Side-chain swaps in a minibinder against a KTSC domain-containing protein

The site posed a mixed chemical problem: a binder had to cover nonpolar side chains on the target's helices while accommodating nearby histidines, an asparagine and the polar backbone of a loop. Burying nonpolar surface is generally favorable, but polar groups that lose their water need new hydrogen-bond partners. The target was a KTSC domain-containing protein from unclassified Candidatus Hydrogenedentes, and the binder was an 86-residue minibinder. Every structure and binding outcome here came from prediction, and nothing was measured.

Target sequence: MKTTAMASLKRITSAQMEAEHQALLRAFVYDAEGNTLTLHIRYPYEVDLDTIQTPSDLLGQVHHLSMKAWMTNVHLHFFIQRVCEIKEWNIYR

Starting binder: MSIYYFFNPNKFEVVLELALVILDESDNPDAKEIYEELSEVAEDLKGIFEVEMEDATSEEDQKLIAEIMKNGMDKIFKKIKEALKQ

Folding the sequences together gives this model.
Amino acid sequence: MKTTAMASLKRITSAQMEAEHQALLRAFVYDAEGNTLTLHIRYPYEVDLDTIQTPSDLLGQVHHLSMKAWMTNVHLHFFIQRVCEIKEWNIYR
Amino acid sequence: MSIYYFFNPNKFEVVLELALVILDESDNPDAKEIYEELSEVAEDLKGIFEVEMEDATSEEDQKLIAEIMKNGMDKIFKKIKEALKQ
Repeated sequence: MKTTAMASLKRITSAQMEAEHQALLRAFVYDAEGNTLTLHIRYPYEVDLDTIQTPSDLLGQVHHLSMKAWMTNVHLHFFIQRVCEIKEWNIYR
Repeated sequence: MSIYYFFNPNKFEVVLELALVILDESDNPDAKEIYEELSEVAEDLKGIFEVEMEDATSEEDQKLIAEIMKNGMDKIFKKIKEALKQ
């Protein structure tokens, strides 16, 4: 197909990815005063980040969340990313 | 509690990926070997799960297959967590 058609398809795909990322940002609400991360995916599910003190604690929480039907792989990856960002952990490099 | 509705082996791969990162940074001298052994077992279980689930002809069989896989993956997770405590 032509370069113009490829650019248009790529632009539409990029807009969809940005919209999905913004939806994730809106769904994962961090409250600095309480140090909580609330997941608004199916219903508000609050995670107290004070209970996550080590990477092993994070792994345990991720395993627990992985068992929930409403958590997808995308949600799990974003959860890990957000917690590491908030904790300033260098796990994701 | 229906294990079939809560278990997806692709989500367990996310758990394994995180465990690898944590094990790689740990002081456990056997961590890499432990991870590689457990990842191979998990990959084998996933392959068996996909074949058996594709062949299953009833919801009851699908539930049984999912329960077996969940139990196998939970055992793998427990071994990883024990390795991380060293």

On the binder's first helix, Lys11 hydrogen-bonded to the target's backbone around the loop, while Val14, Val15, Leu18, Ala19 and Ile22 lay against the target's helices. On its third helix, Asp74 hydrogen-bonded to target His63, and Phe77 covered target Leu59, Gly60 and His63. Each candidate was made by swapping binder residues in the baseline, the best design so far, and was compared with it. Swaps were carried forward only when a candidate became the baseline.

(1) Swapping isoleucine 22 to tyrosine and phenylalanine 77 to leucine was predicted to be very harmful. Ile22 had rested on target Pro55, and Phe77 on target Leu59, Gly60 and His63. The model could not place this candidate reliably, so there were no new contacts to interpret, and neither swap could be singled out.

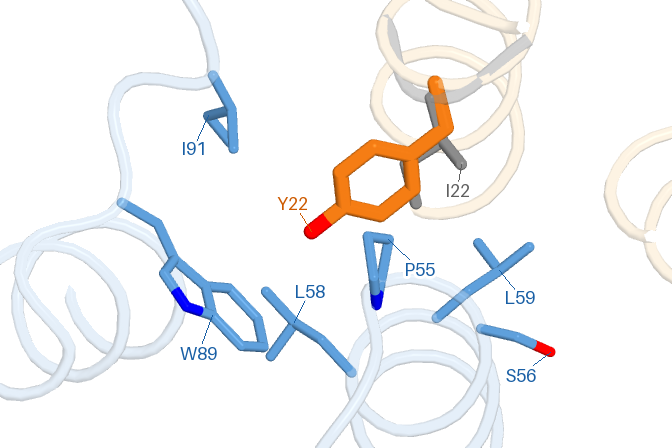
Binder isoleucine 22 to tyrosine near target Pro55, Leu59 and Ile91, with the old side chain gray, the new one orange and target residues blue. In every panel, a dashed line is a polar contact in that particular model; the text goes by what most predictions agree on, which may be fewer bonds.

(2) With phenylalanine 6 to isoleucine and valine 15 to asparagine, predicted binding was much weaker. Phe6 had touched target Ala69, and Val15 had met target Val62 and His63. No dependable binding arrangement emerged. Burying a polar amide in place of valine may have been costly, but its effect was not separated from that of losing the ring at position 6.

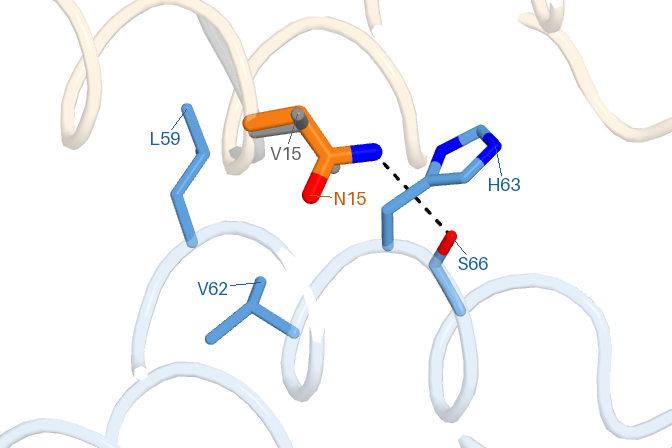
Binder valine 15 to asparagine beside target Leu59, Val62, His63 and Ser66.

(3) Leucine 18 to phenylalanine, together with phenylalanine 77 to tyrosine, increased predicted affinity. Phe18 kept the leucine's contacts with target Leu58, Leu59 and Ile80, though not Val62. Tyr77 stayed on target Leu59 and His63 but left Gly60, and binder Ile22 gained contact with target Leu59. A broad ring at position 18 may have covered the nonpolar patch better, although the gain belonged to the pair. This candidate became the baseline.

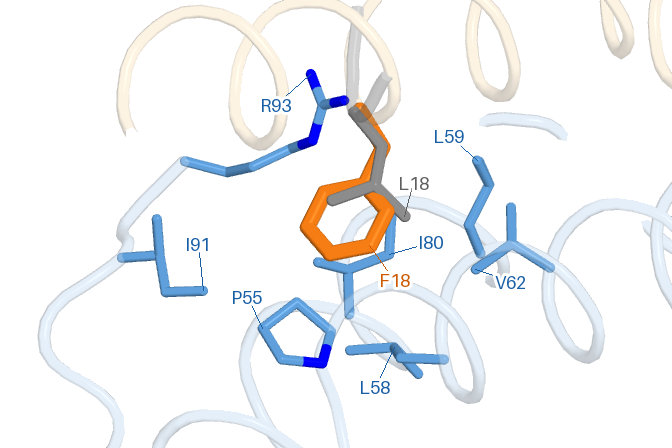
Binder leucine 18 to phenylalanine among target Leu58, Leu59, Val62 and Ile80.

(4) The swaps aspartate 74 to glutamate and glutamine 86 to isoleucine left predicted binding about the same. The longer Glu74 preserved the hydrogen bond to target His63, suggesting that either carboxylate could reach it. Ile86 met target Ser56, whereas the glutamine had no consistent partner. The added contact brought no evident net benefit, and neither swap was kept.

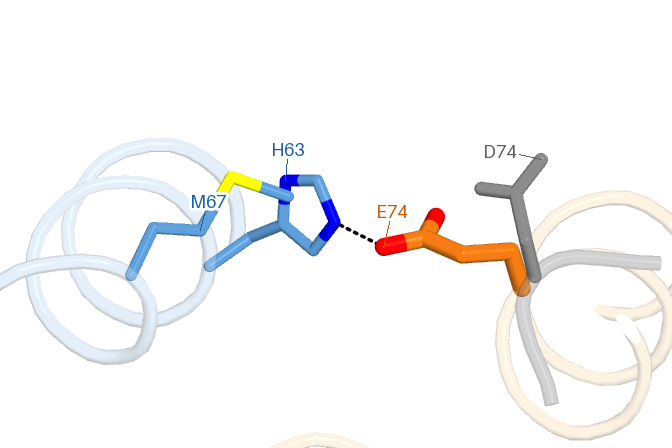
Binder aspartate 74 to glutamate near target His63 and Met67, with the old binder superimposed on the new pose.

(5) Changing tyrosine 77 to alanine made the candidate less likely to bind, by the model. Ala77 still touched target His63 but lost Leu59, probably because a methyl group could not span the surface that the ring had covered. New contacts from binder Phe12 to target His63 and from binder Val21 to target Tyr92 did not compensate.

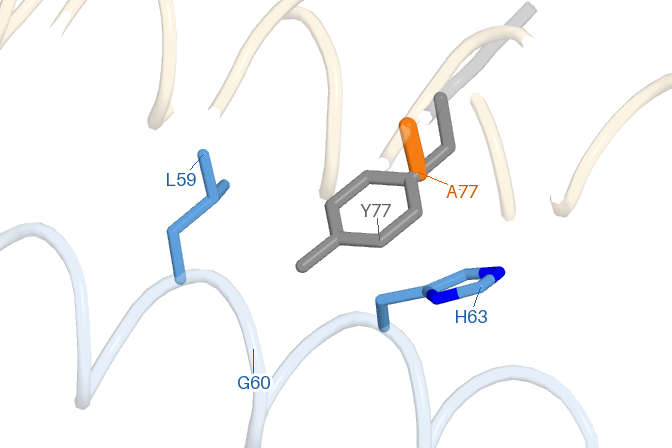
Binder tyrosine 77 to alanine opposite target Leu59, Gly60 and His63.

(6) Tyrosine 4 to phenylalanine and phenylalanine 18 to asparagine sharply decreased predicted affinity. Position 4 lost only a glancing contact with target Ala69. Asn18 retained target Leu59 and Ile80 and hydrogen-bonded to target Tyr92, but no longer reached target Leu58. The small polar residue on a nonpolar patch was the likelier cause, though it was not tested alone.

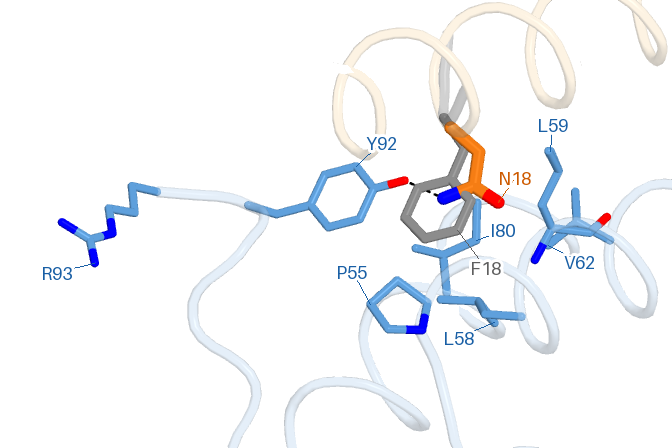
Binder phenylalanine 18 to asparagine among target Leu58, Leu59, Ile80 and Tyr92.

(7) Valine 14 to alanine was predicted to be harmless, with no clear gain. Val14 had contacted target Asn73, Leu76 and His77, of which alanine kept only Leu76. Meanwhile, binder Glu17 formed a hydrogen bond to target His77, and binder Phe18 reached target Pro55, possibly offsetting the loss. The baseline retained valine.

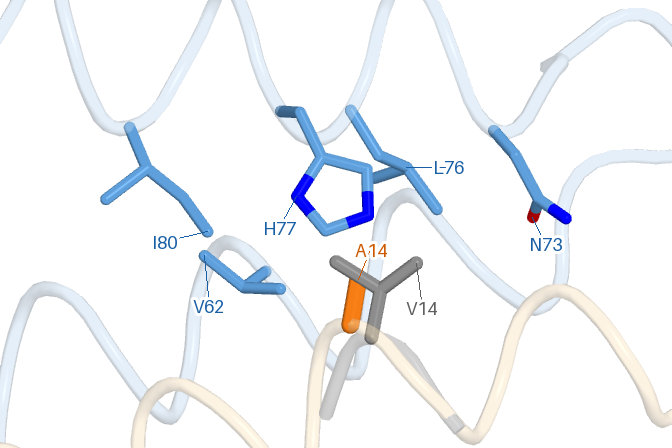
Binder valine 14 to alanine beside target Asn73, Leu76 and His77.

(8) Combining valine 14 to isoleucine with lysine 81 to methionine weakened predicted binding. Like valine, Ile14 met target Asn73, Leu76 and His77. Position 81 stayed marginal, grazing target Ser56 and Leu59 instead of Ser56 and Gly60. Binder Phe7 lost contact with target Met67, but these small differences did not clearly explain the result.

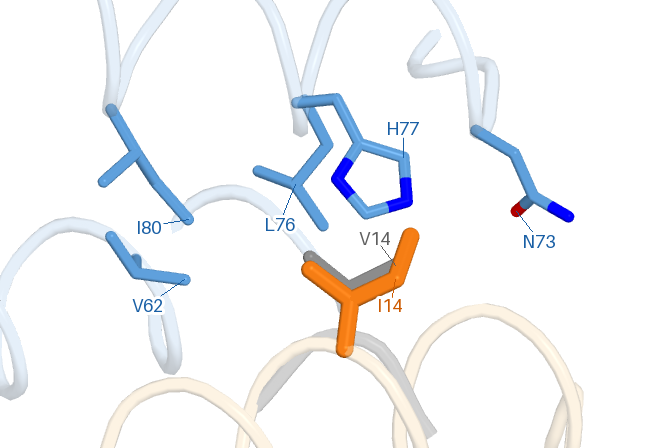
Binder valine 14 to isoleucine near target Asn73, Leu76, His77 and Ile80.

(9) Swapping tyrosine 77 to leucine was predicted to be harmful. Leu77 touched the same target residues, Leu59 and His63, and contacts were even added elsewhere, including binder Phe18 with target Val62. The contacts therefore did not account for the decline. A flat ring may simply have fitted this face of the helix better than a branched aliphatic chain.

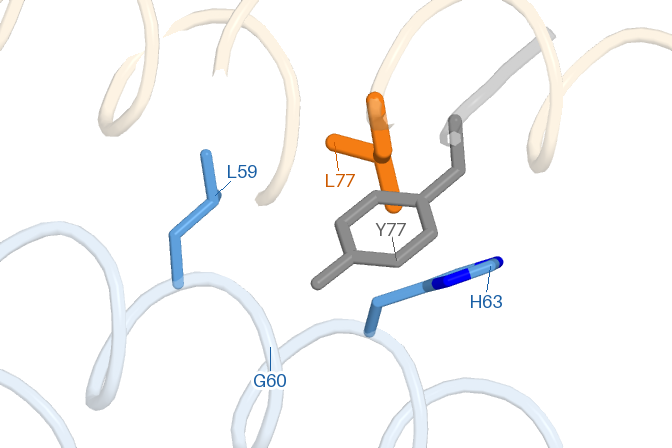
Binder tyrosine 77 to leucine opposite target Leu59, Gly60 and His63.

(10) A candidate carrying lysine 11 to arginine and tyrosine 77 to asparagine was far less likely to bind, by the model. Arg11 kept hydrogen bonds to the backbone of target Lys68 and Met71 but lost the lysine's interactions with target Ser66 and Leu76. Asn77 left target Leu59 and His63 and found no stable partner. Both positions lost ground, and either could have driven the outcome.

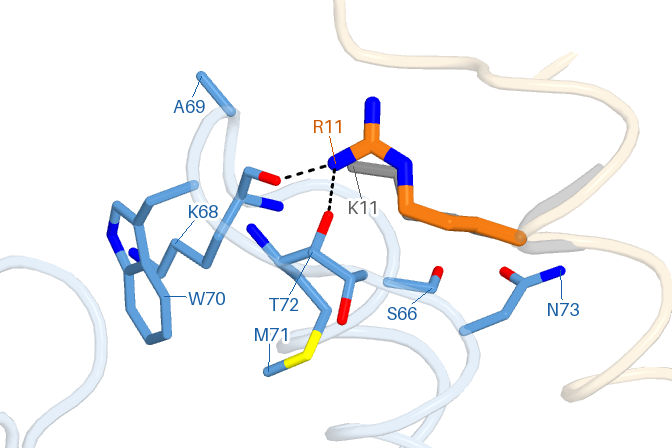
Binder lysine 11 to arginine beside target Ser66, Lys68 and Met71.

(11) Alanine 19 to valine caused a large decrease in predicted affinity. Val19 still met target Leu59, but binder Val15, a helical turn away, lost target Val62 and His63, and binder Lys11 exchanged target Leu76 for Thr72 and Asn73. The branched side chain may have been too bulky for the space, disturbing how the first helix sat on the target.

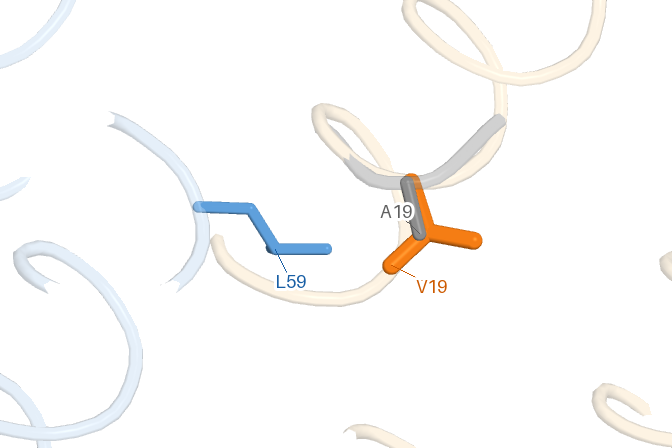
Binder alanine 19 to valine next to target Leu59.

(12) With valine 14 to tyrosine and tyrosine 77 to phenylalanine, predicted binding was weaker. Tyr14 kept the valine's partners, reached target Ile80 and hydrogen-bonded to target His77, while Phe77 remained on target Leu59 and His63. However, binder Phe7, Lys11 and Val21 lost side-chain packing with target Met67, Met71 and Ile91, respectively. Accommodating the larger residue at position 14 may have cost contacts elsewhere, though the missing hydroxyl at position 77 could also have mattered.

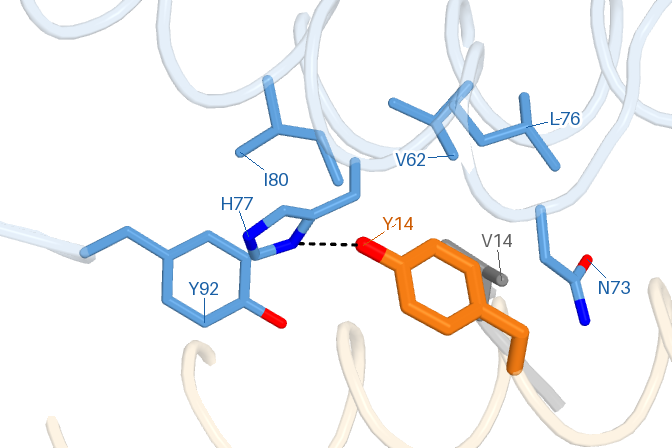
Binder valine 14 to tyrosine among target Asn73, Leu76, His77 and Ile80.

(13) Tyrosine 77 to threonine was predicted to be very harmful. Thr77 kept target His63 but lost Leu59, and binder Lys11 no longer lay against target Met71. Alanine had lost the same contact at position 77 at a smaller cost, so size alone was an insufficient explanation. Threonine's polarity and its branching next to the backbone, which suits helices poorly, may have added to the penalty.

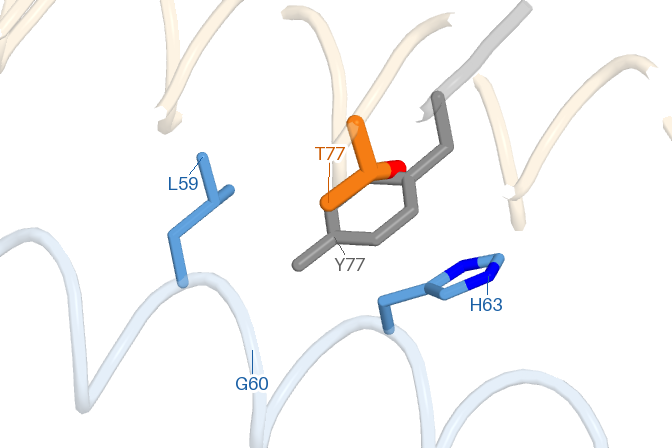
Binder tyrosine 77 to threonine opposite target Leu59, Gly60 and His63.

(14) Changing phenylalanine 18 to isoleucine decreased predicted affinity. The ring had spanned target Leu58, Leu59 and Ile80, whereas isoleucine reached only Ile80. This isolated swap suggested that nonpolar character was not enough here, and that the side chain also needed the reach and shape to cover the patch.

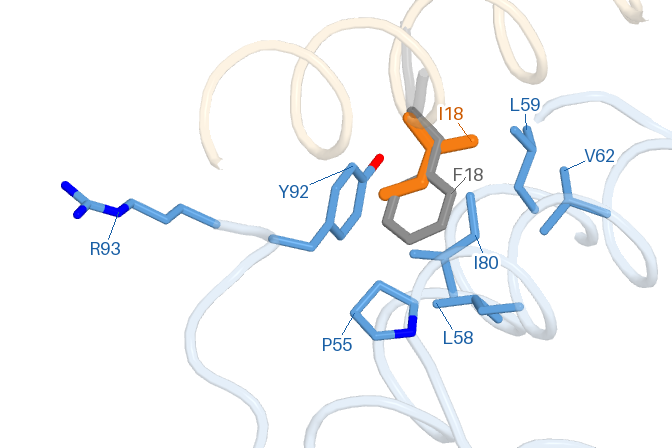
Binder phenylalanine 18 to isoleucine among target Leu58, Leu59, Val62 and Ile80.

(15) Changing lysine 11 to asparagine made predicted binding much stronger. Lysine had hydrogen-bonded to the backbone of target Ser66, Lys68 and Met71. Asn11 instead bonded to the backbone of target Met71 and Asn73, stayed against target Ser66, Met71 and Leu76, and added target Thr72. Its short, neutral amide can both donate and accept hydrogen bonds, which plausibly matched this backbone without the cost of partly burying a charge. Elsewhere, binder Tyr77 gained target Gly60, and binder Val21 lost target Ile91. This candidate became the baseline.

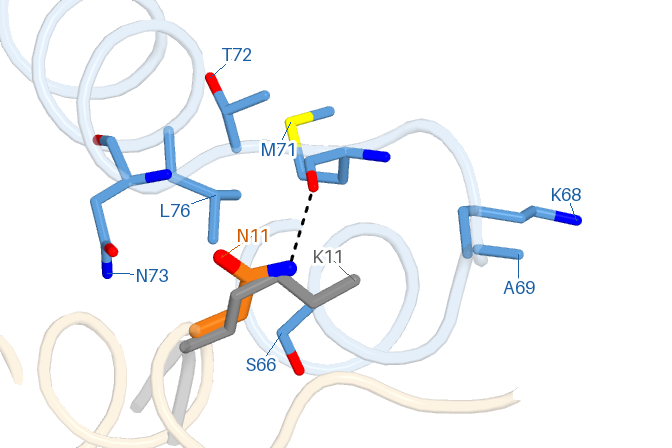
Binder lysine 11 to asparagine beside target Ser66, Met71, Thr72, Asn73 and Leu76.

(16) Glutamate 33 to lysine, paired with tyrosine 77 to histidine, made the candidate less likely to bind, by the model. Neither residue at position 33 consistently touched the target. The new histidine kept target Leu59 and His63 but lost Gly60, and an added hydrogen bond from binder Asn11 to the backbone of target Ser66 did not compensate. The smaller, more polar ring was a plausible cause, although the charge reversal at position 33 could not be excluded.

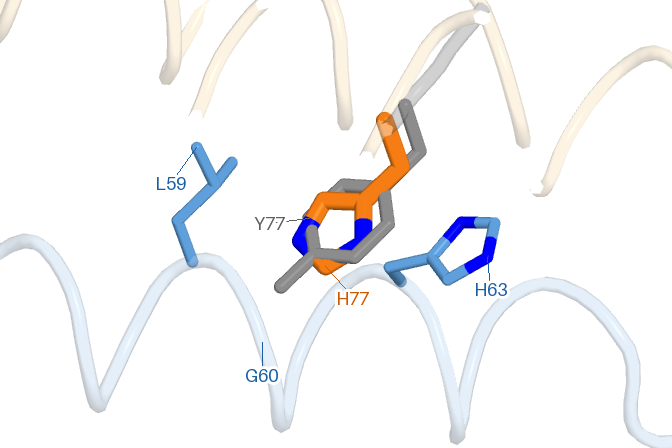
Binder tyrosine 77 to histidine opposite target Leu59, Gly60 and His63.

The best design overall was candidate 15, which carried lysine 11 to asparagine, leucine 18 to phenylalanine and phenylalanine 77 to tyrosine. Its predicted binding was much stronger than that of the starting binder, and its interface was modelled with confidence.

Final binder: MSIYYFFNPNNFEVVLEFALVILDESDNPDAKEIYEELSEVAEDLKGIFEVEMEDATSEEDQKLIAEIMKNGMDKIYKKIKEALKQ

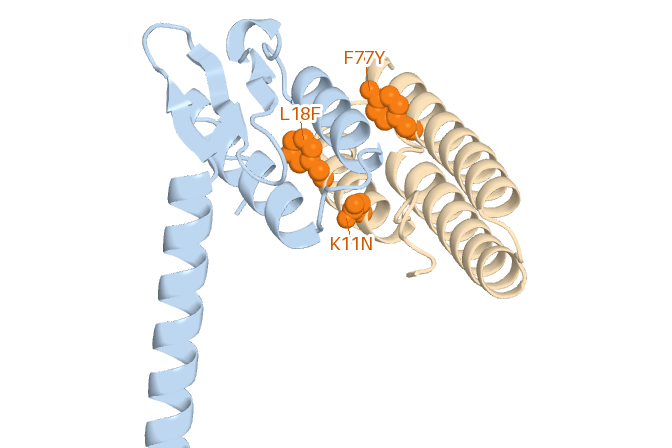
The final complex, with the target pale blue, the binder pale orange and the side chains that differ from the start as orange spheres.

The predictions favored an interface carried by binder positions 11, 18 and 77. Position 11 did best with asparagine, a compact amide paired with the backbone of target Met71 and Asn73. Position 18 favored a large nonpolar ring, which in the final complex met target Leu58, Leu59, Ile80, Ile91 and Tyr92. Position 77 favored a broad aromatic side chain across target Leu59, Gly60 and His63, although tyrosine was never compared with phenylalanine in isolation.

Around these, the predictions favored keeping binder Ala19 small, tolerated valine or alanine at position 14, and accepted either acidic residue at position 74. They argued against small or aliphatic residues at position 77 and against isoleucine at position 18. Less certainly, because the swaps came in pairs, they also disfavored asparagine at positions 15 and 18 and added bulk at positions 14 and 22. Extra contacts alone did not ensure stronger predicted binding, which appeared to depend more on matching each side chain's shape and polarity to the surface opposite it.